A nanobody against an Acidobacteriota M15C peptidase domain

The starting design is a nanobody of 112 residues, modelled against a largely loop-built surface of a peptidase M15C domain-containing protein from Acidobacteriota.

Target sequence: MSQSLGADAVAPTRVITPPHGLDQIVTTFGNIFDYIREDHTLDPEWQAEALQQVPLPFALPLSWDRSRTVQRISCHKLLAQTCADIFLRIQSAGLQGQTTSFGGCFAFRPQRTGAKLSTHAWGIALDLNPESNAQGTAGNMNPRVVAIFKEVGFAWGGEWQGSKRDPMHFQFCTGY

Starting nanobody: EVQLVESGGGLVQAGGSLRLSCVASGIKLQFHILAWYRQPPGNERDWVATIFADYIYYADSVKGRFTVSRDNAKNTLYLQMNSLEPEDTATYYCWDQRHNIWGQGTLVTVSS

Predicted complex (target, then binder):
């Protein structure tokens, strides 16, 4: 059986592959370690070179101050369209009510339960609904929201083992 | 060449204390995320503590008994271990995430 593609085939979608492990994260998203100053602060040139503000199609309450909302998030520039697409898909599926708060994307700090720099330091991780999705718990993240993140290449922390389990957390990498 | 060298392990009775050291060469520890791990006999390595800038985190099993610190002038990472228990018996390693470098380890044995 032969098959043919029509002349109106859709142009290839821009796709970045989630890196595996620290070396590929550094190669793909930048070597943040070169931006650490002697006083342990991050050189602001890191944010200027690596991050981008991404408008959201709807407002999200901040998990640390529920009286405030954001309609922009700061994420790695290579994931800007991917992050925008996630929230557009959430809106299109009528799932805005399943995203009760924004827990952060960019944060320069170590992981709280291990020795590694947080993937939030590269702006490649998103936390949603931390109030009901604490680390170490099963949480209650909506499965359709999880599926949307996975469809665009994010790994979900709710599948991790033991005390590392982090149902609020999504990251665009594996093997970290 | 980057190297980490642990020392200060030994035999100690339960309830006792030890101070482990990890001396670095080829890097300045103040710019690095540093950790102590331990490997009990016949088991996998377990995370013990992390230090970076003002961030200090401990595994639940050692909170209140162990203290990690850094001396930038000596380029040395420390682990002060108090109220030692037989379950703390392990080879202790320091680790630097930036280079993925481990020390050779120092054995701590806690007798009852």
């Amino acid at each position: 059986m032969s098959q043919s593609l029509g002349a109106d085939a859709v142009a290839p979608t821009r796709v970045i592959t989630p890196p595996h492990g620290l070396d590929q994260i550094v190669t793909t998203f930048g070597n943040i370690f070169d931006y650490i100053r002697e006083d342990h602060t991050l050189d602001p040139e890191w944010q200027a070179e690596a991050l981008q503000q991404v408008p959201l199609p709807f407002a999200l309450p901040l998990s640390w101050d529920r009286s405030r909302t954001v309609q922009r998030i700061s994420c790695h520039k290579l994931l800007a369209q991917t992050c925008a697409d996630i929230f557009l898909r959430i809106q299109s599926a009528g799932l805005q009510g399943q995203t009760t708060s924004f827990g952060g994307c960019f944060a320069f700090r170590p992981q709280r339960t291990g020795a590694k720099l947080s993937t939030h330091a590269w702006g490649i991780a998103l936390d949603l609904n931390p109030e009901s999705n604490a680390q170490g718990t099963a949480g209650n993240m909506n499965p359709r929201v999880v599926a949307i993140f996975k469809e665009v290449g994010f790994a979900w922390g709710g599948e991790w083992q033991g005390s590392k389990r982090d149902p609020m957390h999504f990251q665009f990498c594996t093997g970290y | 060449e980057v190297q980490l060298v642990e020392s200060g392990g030994g035999l100690v009775q339960a309830g006792g204390s030890l101070r482990l050291s990890c001396v670095a060469s080829g890097i300045k520890l103040q710019f690095h995320i540093l950790a102590w791990y331990r490997q009990p006999p016949g088991n996998e390595r377990d995370w013990v503590a992390t230090i970076f800038a003002d961030y200090i985190y401990y595994a639940d099993s050692v909170k209140g008994r162990f203290t990690v610190s850094r001396d930038n002038a000596k380029n040395t990472l420390y682990l002060q271990m108090n109220s030692l228990e037989p379950e703390d018996t392990a080879t202790y390693y320091c680790w630097d995430q930036r280079h993925n470098i481990w020390g050779q380890g120092t054995l701590v044995t806690v007798s009852s």

Residues are numbered sequentially along each chain, not by an antibody scheme. All structures and outcomes here are computed rather than measured, with the effect of each substitution inferred from the predicted interface.

The nanobody's CDR1 reaches target Arg37, Glu38 and His40 through Gln30 and Phe31, while its Ile33 touches target Leu117. In CDR2, Phe52, Tyr55 and Tyr57 line the target loop from Phe108 to Arg112, and Thr50 hydrogen bonds to the backbone of target Gly114. Framework residues Tyr37 and Trp47 cover target Thr113 to Ala115. In CDR3, Trp95 and Gln97 lie against target Lys116, and Arg98 forms a salt bridge with target Asp34. Each trial alters the best nanobody so far, called the parent sequence, and is compared with it.

Trial 1. What is the predicted outcome of F31H on complex formation with the target?

Result: Complex formation is predicted to be disfavoured. Phe31 in CDR1 rests against target Arg37 and Glu38, whereas the histidine variant cannot be placed reliably on the target. A smaller, more polar ring may cover these side chains less well, though there are no dependable new contacts to check this against. Phe31 stays.

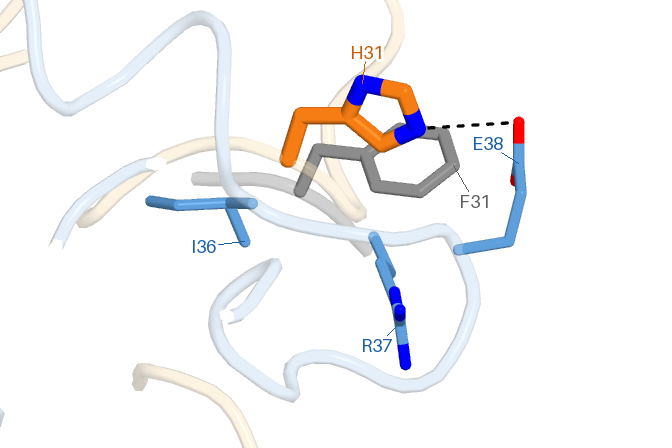
F31H near target Ile36, Arg37 and Glu38, with the old side chain gray, the new one orange and target residues blue. These views use one predicted model apiece and draw its polar contacts as dashes; the text follows the consensus of the predictions, so the two can differ.

Trial 2. Does the Y57D variant gain or lose predicted affinity for the target?

Result: It is predicted to lose a great deal. Tyr57 in CDR2 lies along target Pro110, Gln111 and Arg112, and with aspartate the binding arrangement becomes uncertain. Despite the nearby arginine, a short charged side chain is probably costly to shield from water beside a proline ring. The substitution is dropped.

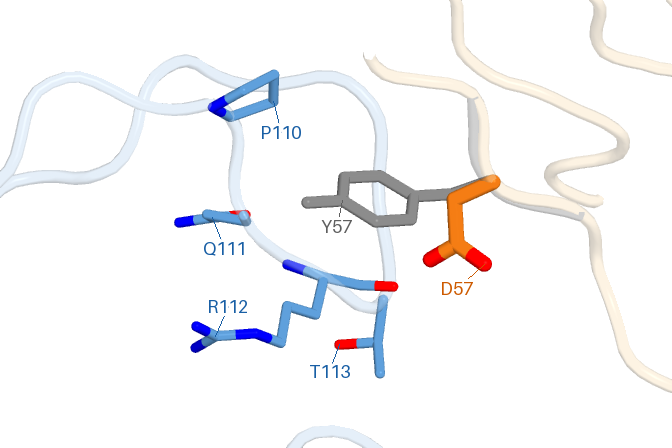
Y57D, overlaid on the parent's pose, with target Pro110, Gln111, Arg112 and Thr113.

Trial 3. Does I33L impair the nanobody's modelled binding?

Result: No, it is predicted to improve binding greatly. At this CDR1 position, isoleucine touches only target Leu117, while leucine also reaches Lys116. Nanobody Phe52 gains contact with target Phe33 and Leu117, and Tyr55 with target Phe108. Some contacts go, including those of nanobody Gln30 with target His40, Phe31 with target Arg37, and Ala35 with target Ala115. Moving the side-chain branch one carbon outward seems to let the hydrophobic centre fit together more closely. I33L enters the parent sequence.

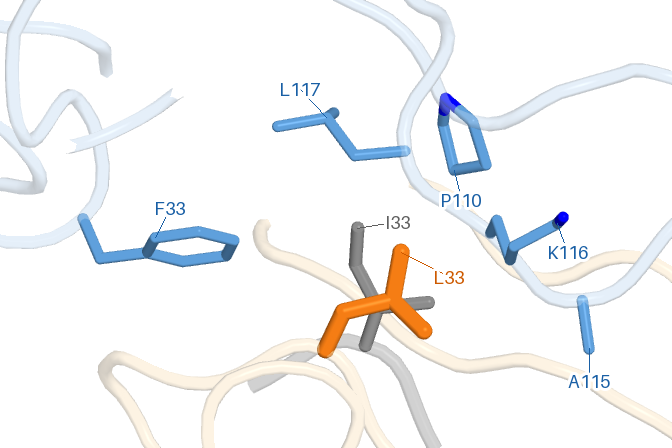
I33L among target Phe33, Pro110, Ala115, Lys116 and Leu117.

Trial 4. How is Y55L expected to affect complex formation?

Result: Complex formation is predicted to be strongly disfavoured. Tyr55 in CDR2 lies against target Phe108, Arg109 and Pro110 and hydrogen bonds to the Phe108 backbone. Leucine makes no lasting contact, and nanobody Phe52 loses target Phe33. New contacts elsewhere do not compensate, which suggests that the loop needs the reach, flat ring and hydroxyl of tyrosine. Tyr55 is retained.

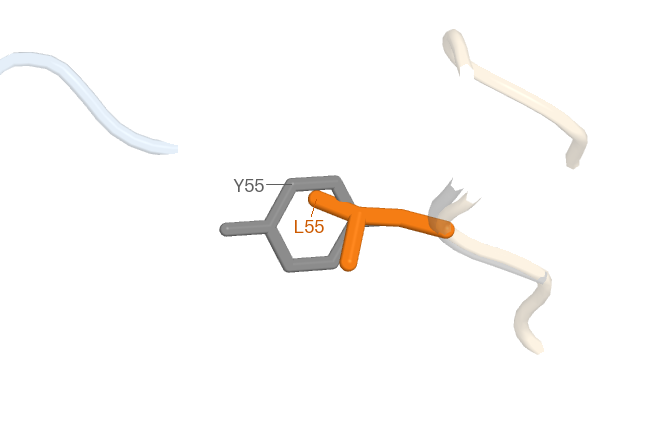
Y55L, with the parent overlaid on the variant's pose and no target residue near enough to draw.

Trial 5. Is the F31V variant expected to gain or lose affinity?

Result: It is expected to lose affinity. In the current parent, Phe31 touches target Ile36 and Glu38, but valine reaches only Glu38. Nanobody Phe52 also parts from target Phe33 and Leu117, although Lys28 gains a salt bridge with target Glu38. Valine is probably too small to support the neighbouring hydrophobic packing. The parent sequence is unchanged.

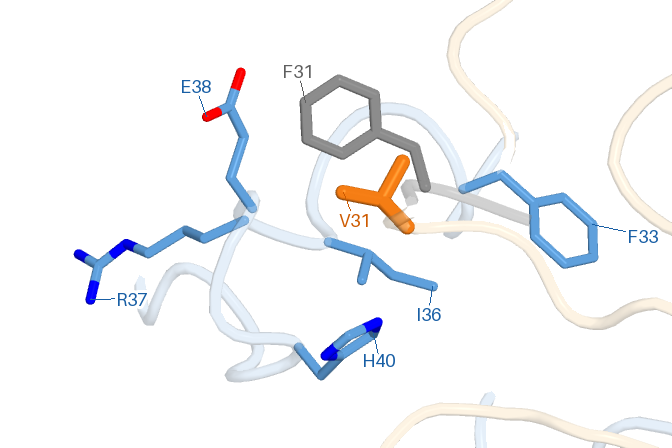
F31V beside target Phe33, Ile36, Arg37, Glu38 and His40.

Trial 6. Does Y57L impair predicted binding to the target?

Result: No, binding is predicted to improve. Leucine at this CDR2 position keeps the contact with target Pro110 and exchanges Gln111 and Arg112 for Gly114. A compact, uncharged side chain may fit this bend in the target loop better than either the bulky tyrosine or the charged aspartate. Y57L joins I33L in the parent sequence.

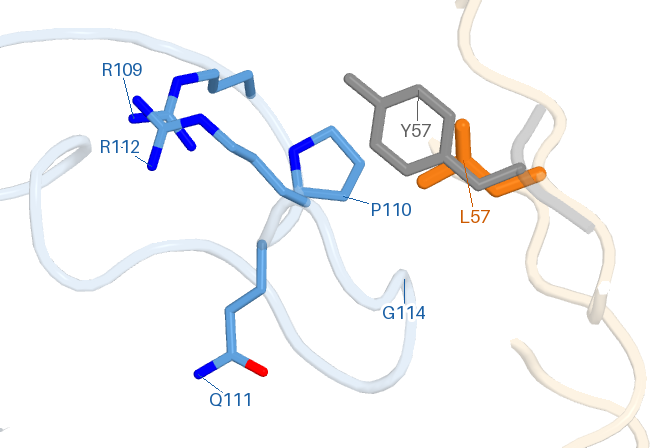
Y57L with target Arg109, Pro110, Gln111, Arg112 and Gly114.

Trial 7. What outcome is predicted for T50D on complex formation?

Result: Complex formation is predicted to be strongly disfavoured. Thr50 in CDR2 hydrogen bonds to the backbone of target Gly114, while the aspartate variant yields no trustworthy complex. The threonine hydroxyl can donate a hydrogen bond, which a charged aspartate cannot, and a carboxylate pressed against the loop would probably lack partners. Thr50 remains.

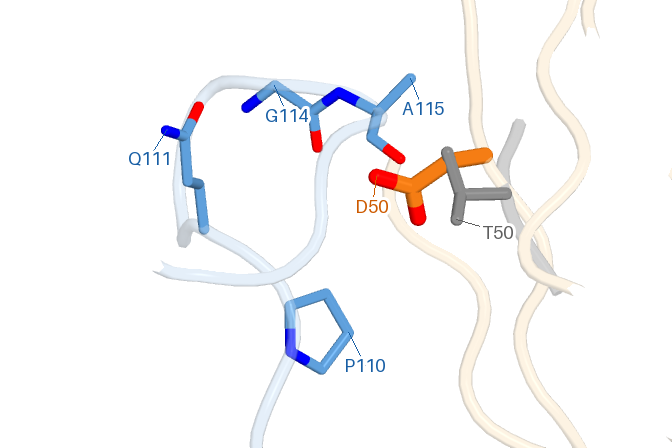
T50D near target Pro110, Gln111, Gly114 and Ala115.

Trial 8. Does Y55R raise or lower the predicted affinity?

Result: It lowers predicted affinity sharply. Arginine touches only target Pro110, giving up the tyrosine's contact with Arg109 and its hydrogen bond to the Phe108 backbone. Nanobody Phe31, Phe52 and Ala53 each lose hydrophobic contact too. Charge repulsion from target Arg109 may contribute, but neutral leucine also fares badly, so the loss of tyrosine's ring and hydroxyl is the likelier common cause. Arginine is not adopted.

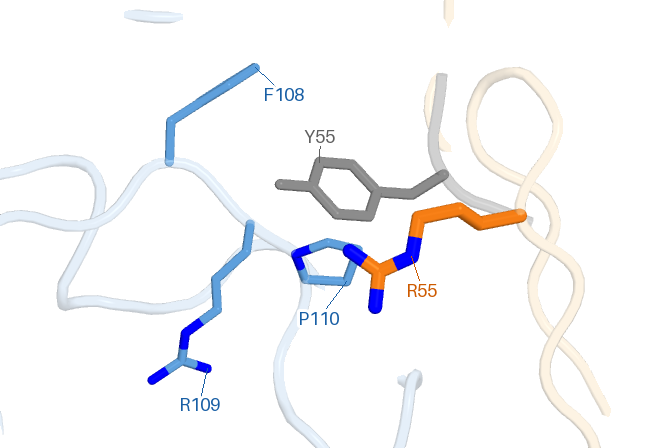
Y55R alongside target Phe108, Arg109 and Pro110.

Trial 9. Is F31I expected to impair binding?

Result: Yes, modelled binding is impaired. Isoleucine touches target Ile36 and Glu38 just as phenylalanine does, so its own contacts do not explain the decline. Elsewhere, nanobody Phe52 loses target Phe33, Ala53 loses target Phe108, and Arg98 loses target Val26. Alongside the histidine and valine results, this suggests that a large nonpolar ring helps seat the rest of the interface. The parent keeps Phe31.

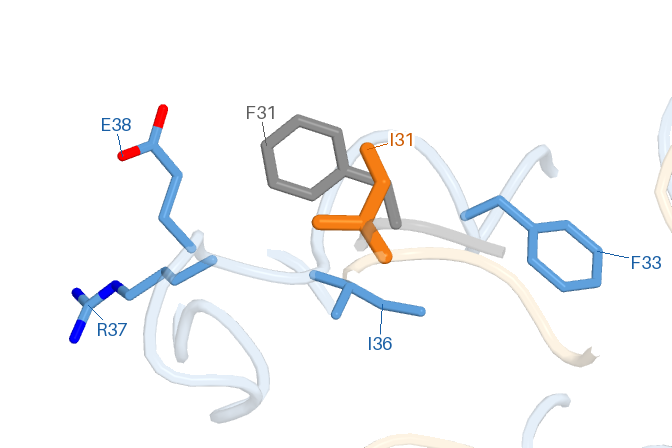
F31I next to target Phe33, Ile36, Arg37 and Glu38.

Trial 10. What is the expected effect of Q97L on complex formation?

Result: Complex formation is predicted to be much less favourable. Gln97 in CDR3 touches target Leu22 and Lys116 and hydrogen bonds to Tyr176 and the Leu117 backbone. Leucine contacts target Leu22, Lys116 and Leu117 but can form neither bond. Covering polar groups without pairing them is a likely cost that the extra hydrophobic contact does not repay. Gln97 stays.

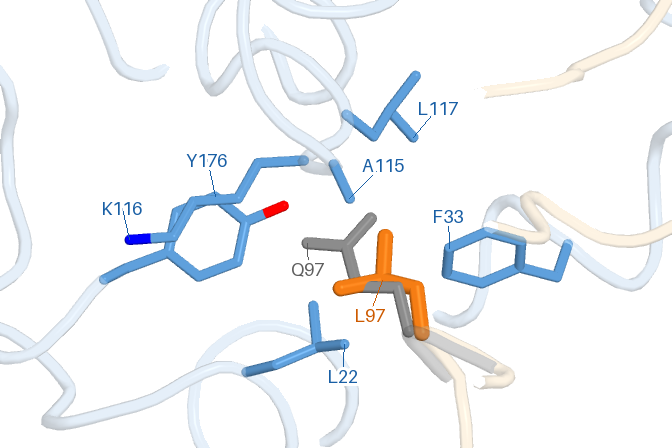
Q97L among target Leu22, Phe33, Ala115, Lys116, Leu117 and Tyr176.

Trial 11. Does the F52N variant gain or lose affinity in the prediction?

Result: Its predicted affinity falls steeply. Phe52 in CDR2 sits among target Phe33, Ile36, Phe108 and Leu117, and with asparagine no convincing bound arrangement emerges. A small polar amide presumably leaves this hydrophobic pocket underfilled and finds little to hydrogen bond with. The variant is set aside.

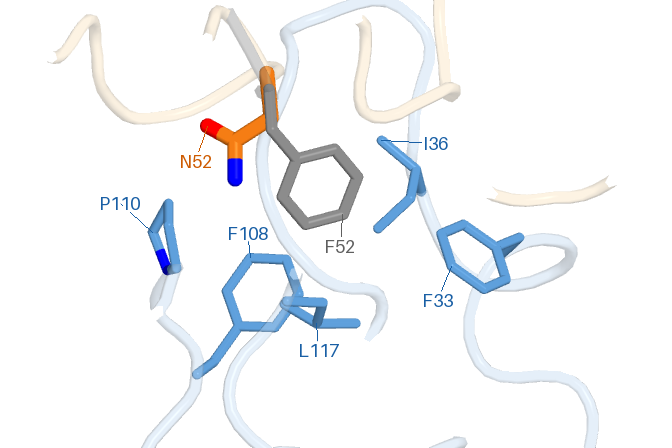
F52N, overlaid on the parent's pose, with target Phe33, Ile36, Phe108, Pro110 and Leu117.

Trial 12. Does F31Y+R98Q impair modelled binding?

Result: Yes, binding is predicted to be impaired. Tyrosine at CDR1 position 31 preserves the contacts with target Ile36 and Glu38. In CDR3, Arg98 of the current parent forms a salt bridge with target Asp23 and lies against Val26 and Phe33, all in helices, whereas glutamine keeps only Phe33. The lost charge and reach are a plausible cause, but the added hydroxyl at position 31 could also matter, and neither substitution is tested alone. Neither is kept.

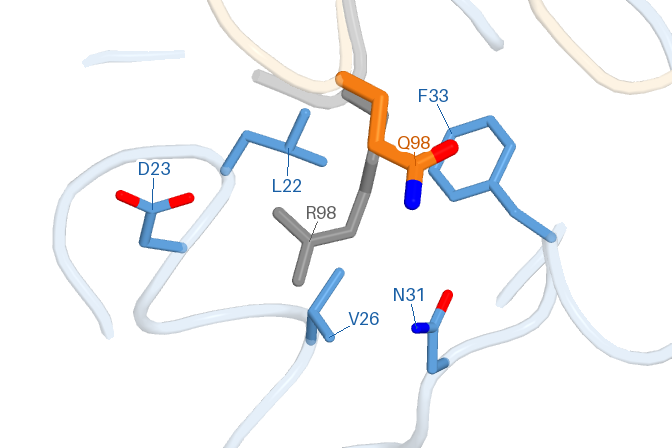
R98Q with target Leu22, Asp23, Val26, Asn31 and Phe33.

Trial 13. How is F52W predicted to change complex formation?

Result: Complex formation is predicted to be heavily disfavoured. Tryptophan retains target Phe108 and Leu117 but trades Phe33 and Ile36 for Arg109 and Pro110. Nanobody Tyr55 also loses its hydrogen bond to the target Phe108 backbone. The larger ring appears not to fit where phenylalanine does, so with the asparagine result the pocket seems selective for both size and hydrophobicity. Phe52 is retained.

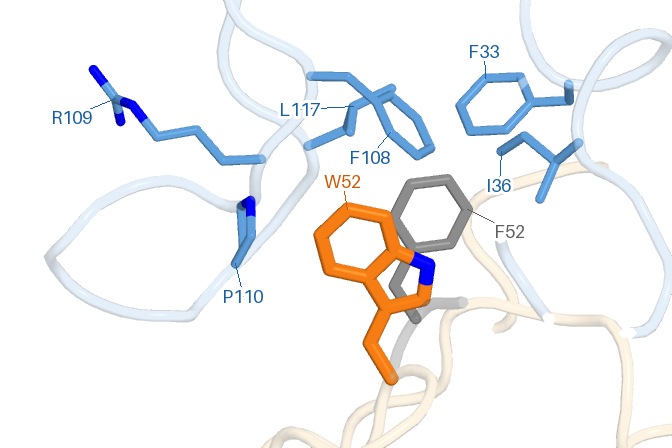
F52W among target Phe33, Ile36, Phe108, Arg109, Pro110 and Leu117.

Trial 14. Is the L57P variant predicted to gain or lose affinity?

Result: It is predicted to lose much of its affinity. Proline keeps leucine's contact with target Gly114 but not Pro110, and the nanobody shifts on the target. Its Phe52 loses target Phe33 and Ile36, while its Arg98 pairs with target Asp34. Proline restricts the backbone and lacks an amide hydrogen, so it may distort the CDR2 strand. Leu57 remains.

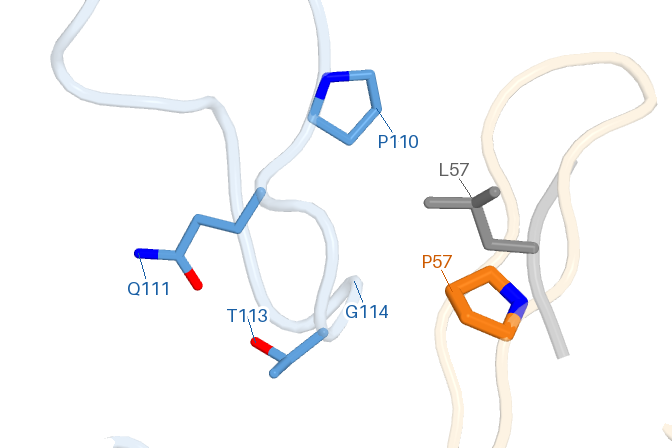
L57P near target Pro110, Gln111, Thr113 and Gly114.

Trial 15. Does L57N impair the predicted binding?

Result: No; predicted binding is left about the same. Asparagine replaces leucine's contacts with target Pro110 and Gly114 by a hydrogen bond to the Gln111 backbone, and nanobody Tyr37 and Thr50 gain contact with target Ala115. These changes seem to balance. Asparagine is close to aspartate in shape, so the earlier decline with aspartate probably reflects charge more than polarity. With no clear gain, the parent keeps Leu57.

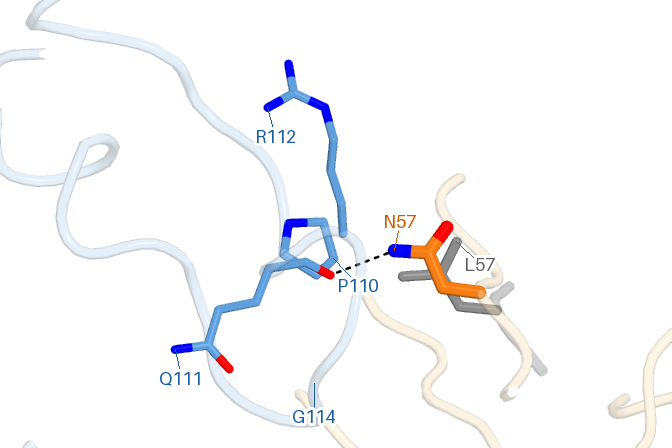
L57N beside target Pro110, Gln111, Arg112 and Gly114.

Trial 16. What is the predicted outcome of D54R+N100E on complex formation?

Result: Complex formation is predicted to be favoured. Asp54 in CDR2 only grazes target Asp39 and His40, whereas arginine hydrogen bonds to the Asp39 backbone and lies against His40, a contact that nanobody Ala53 gives up. In CDR3, Asn100 has no consistent partner and glutamate just brushes target Leu22. Replacing a negative charge with a long positive side chain plausibly suits the acidic target loop, but the two substitutions are tested together and neither can be credited alone. Both are carried forward.

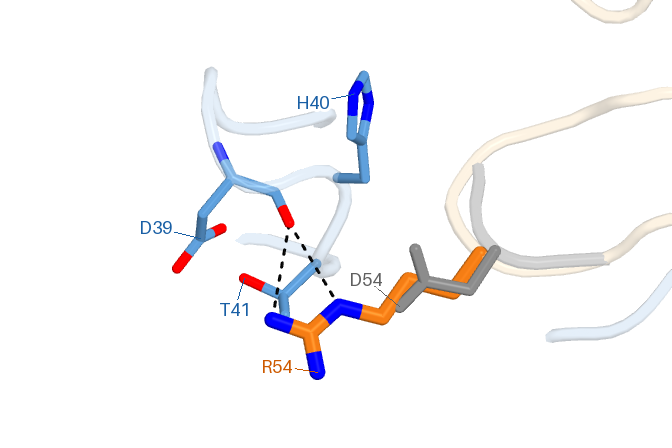
D54R with target Asp39, His40 and Thr41.

The best design overall carries I33L+D54R+Y57L+N100E. It is predicted to bind far better than the starting nanobody, and its interface is modelled with confidence.

Final nanobody: EVQLVESGGGLVQAGGSLRLSCVASGIKLQFHLLAWYRQPPGNERDWVATIFARYILYADSVKGRFTVSRDNAKNTLYLQMNSLEPEDTATYYCWDQRHEIWGQGTLVTVSS

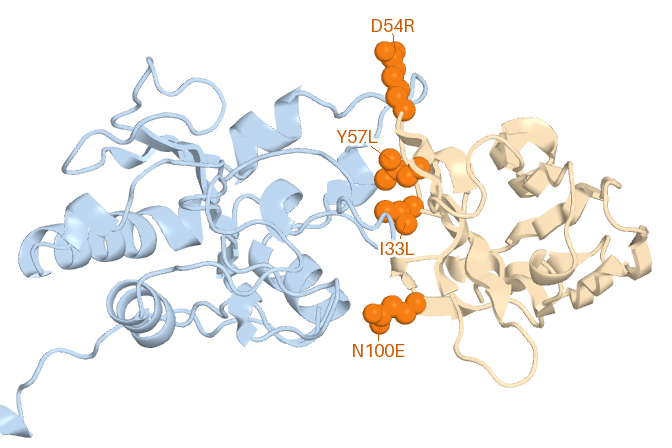
The whole final complex, with the target pale blue, the nanobody pale orange and the side chains that differ from the start as orange spheres.

The predictions favour a closely fitted hydrophobic centre. Nanobody position 52 needs phenylalanine for the pocket formed by target Phe33, Ile36, Phe108 and Leu117. Beside it, leucine at nanobody position 33 covers target Lys116 and Leu117, and phenylalanine at position 31 does better against target Ile36 and Glu38 than the smaller residues tried.

Around that centre, the predictions favour side chains that hydrogen bond to the target's exposed loop backbone: nanobody Thr50 to Gly114, Tyr55 to Phe108, and Gln97 to Leu117, as well as to Tyr176. Nanobody position 57 does best with a medium-sized neutral residue, either leucine or asparagine. Arginines at nanobody positions 54 and 98 appear to suit the acidic edges near target Asp39 and Asp23, though that evidence comes from paired substitutions. The changes to avoid in the nanobody are aspartate at 50 or 57, proline at 57, a much smaller or larger residue at 52, and trading the hydrogen bonds at 55 or 97 for hydrophobic bulk.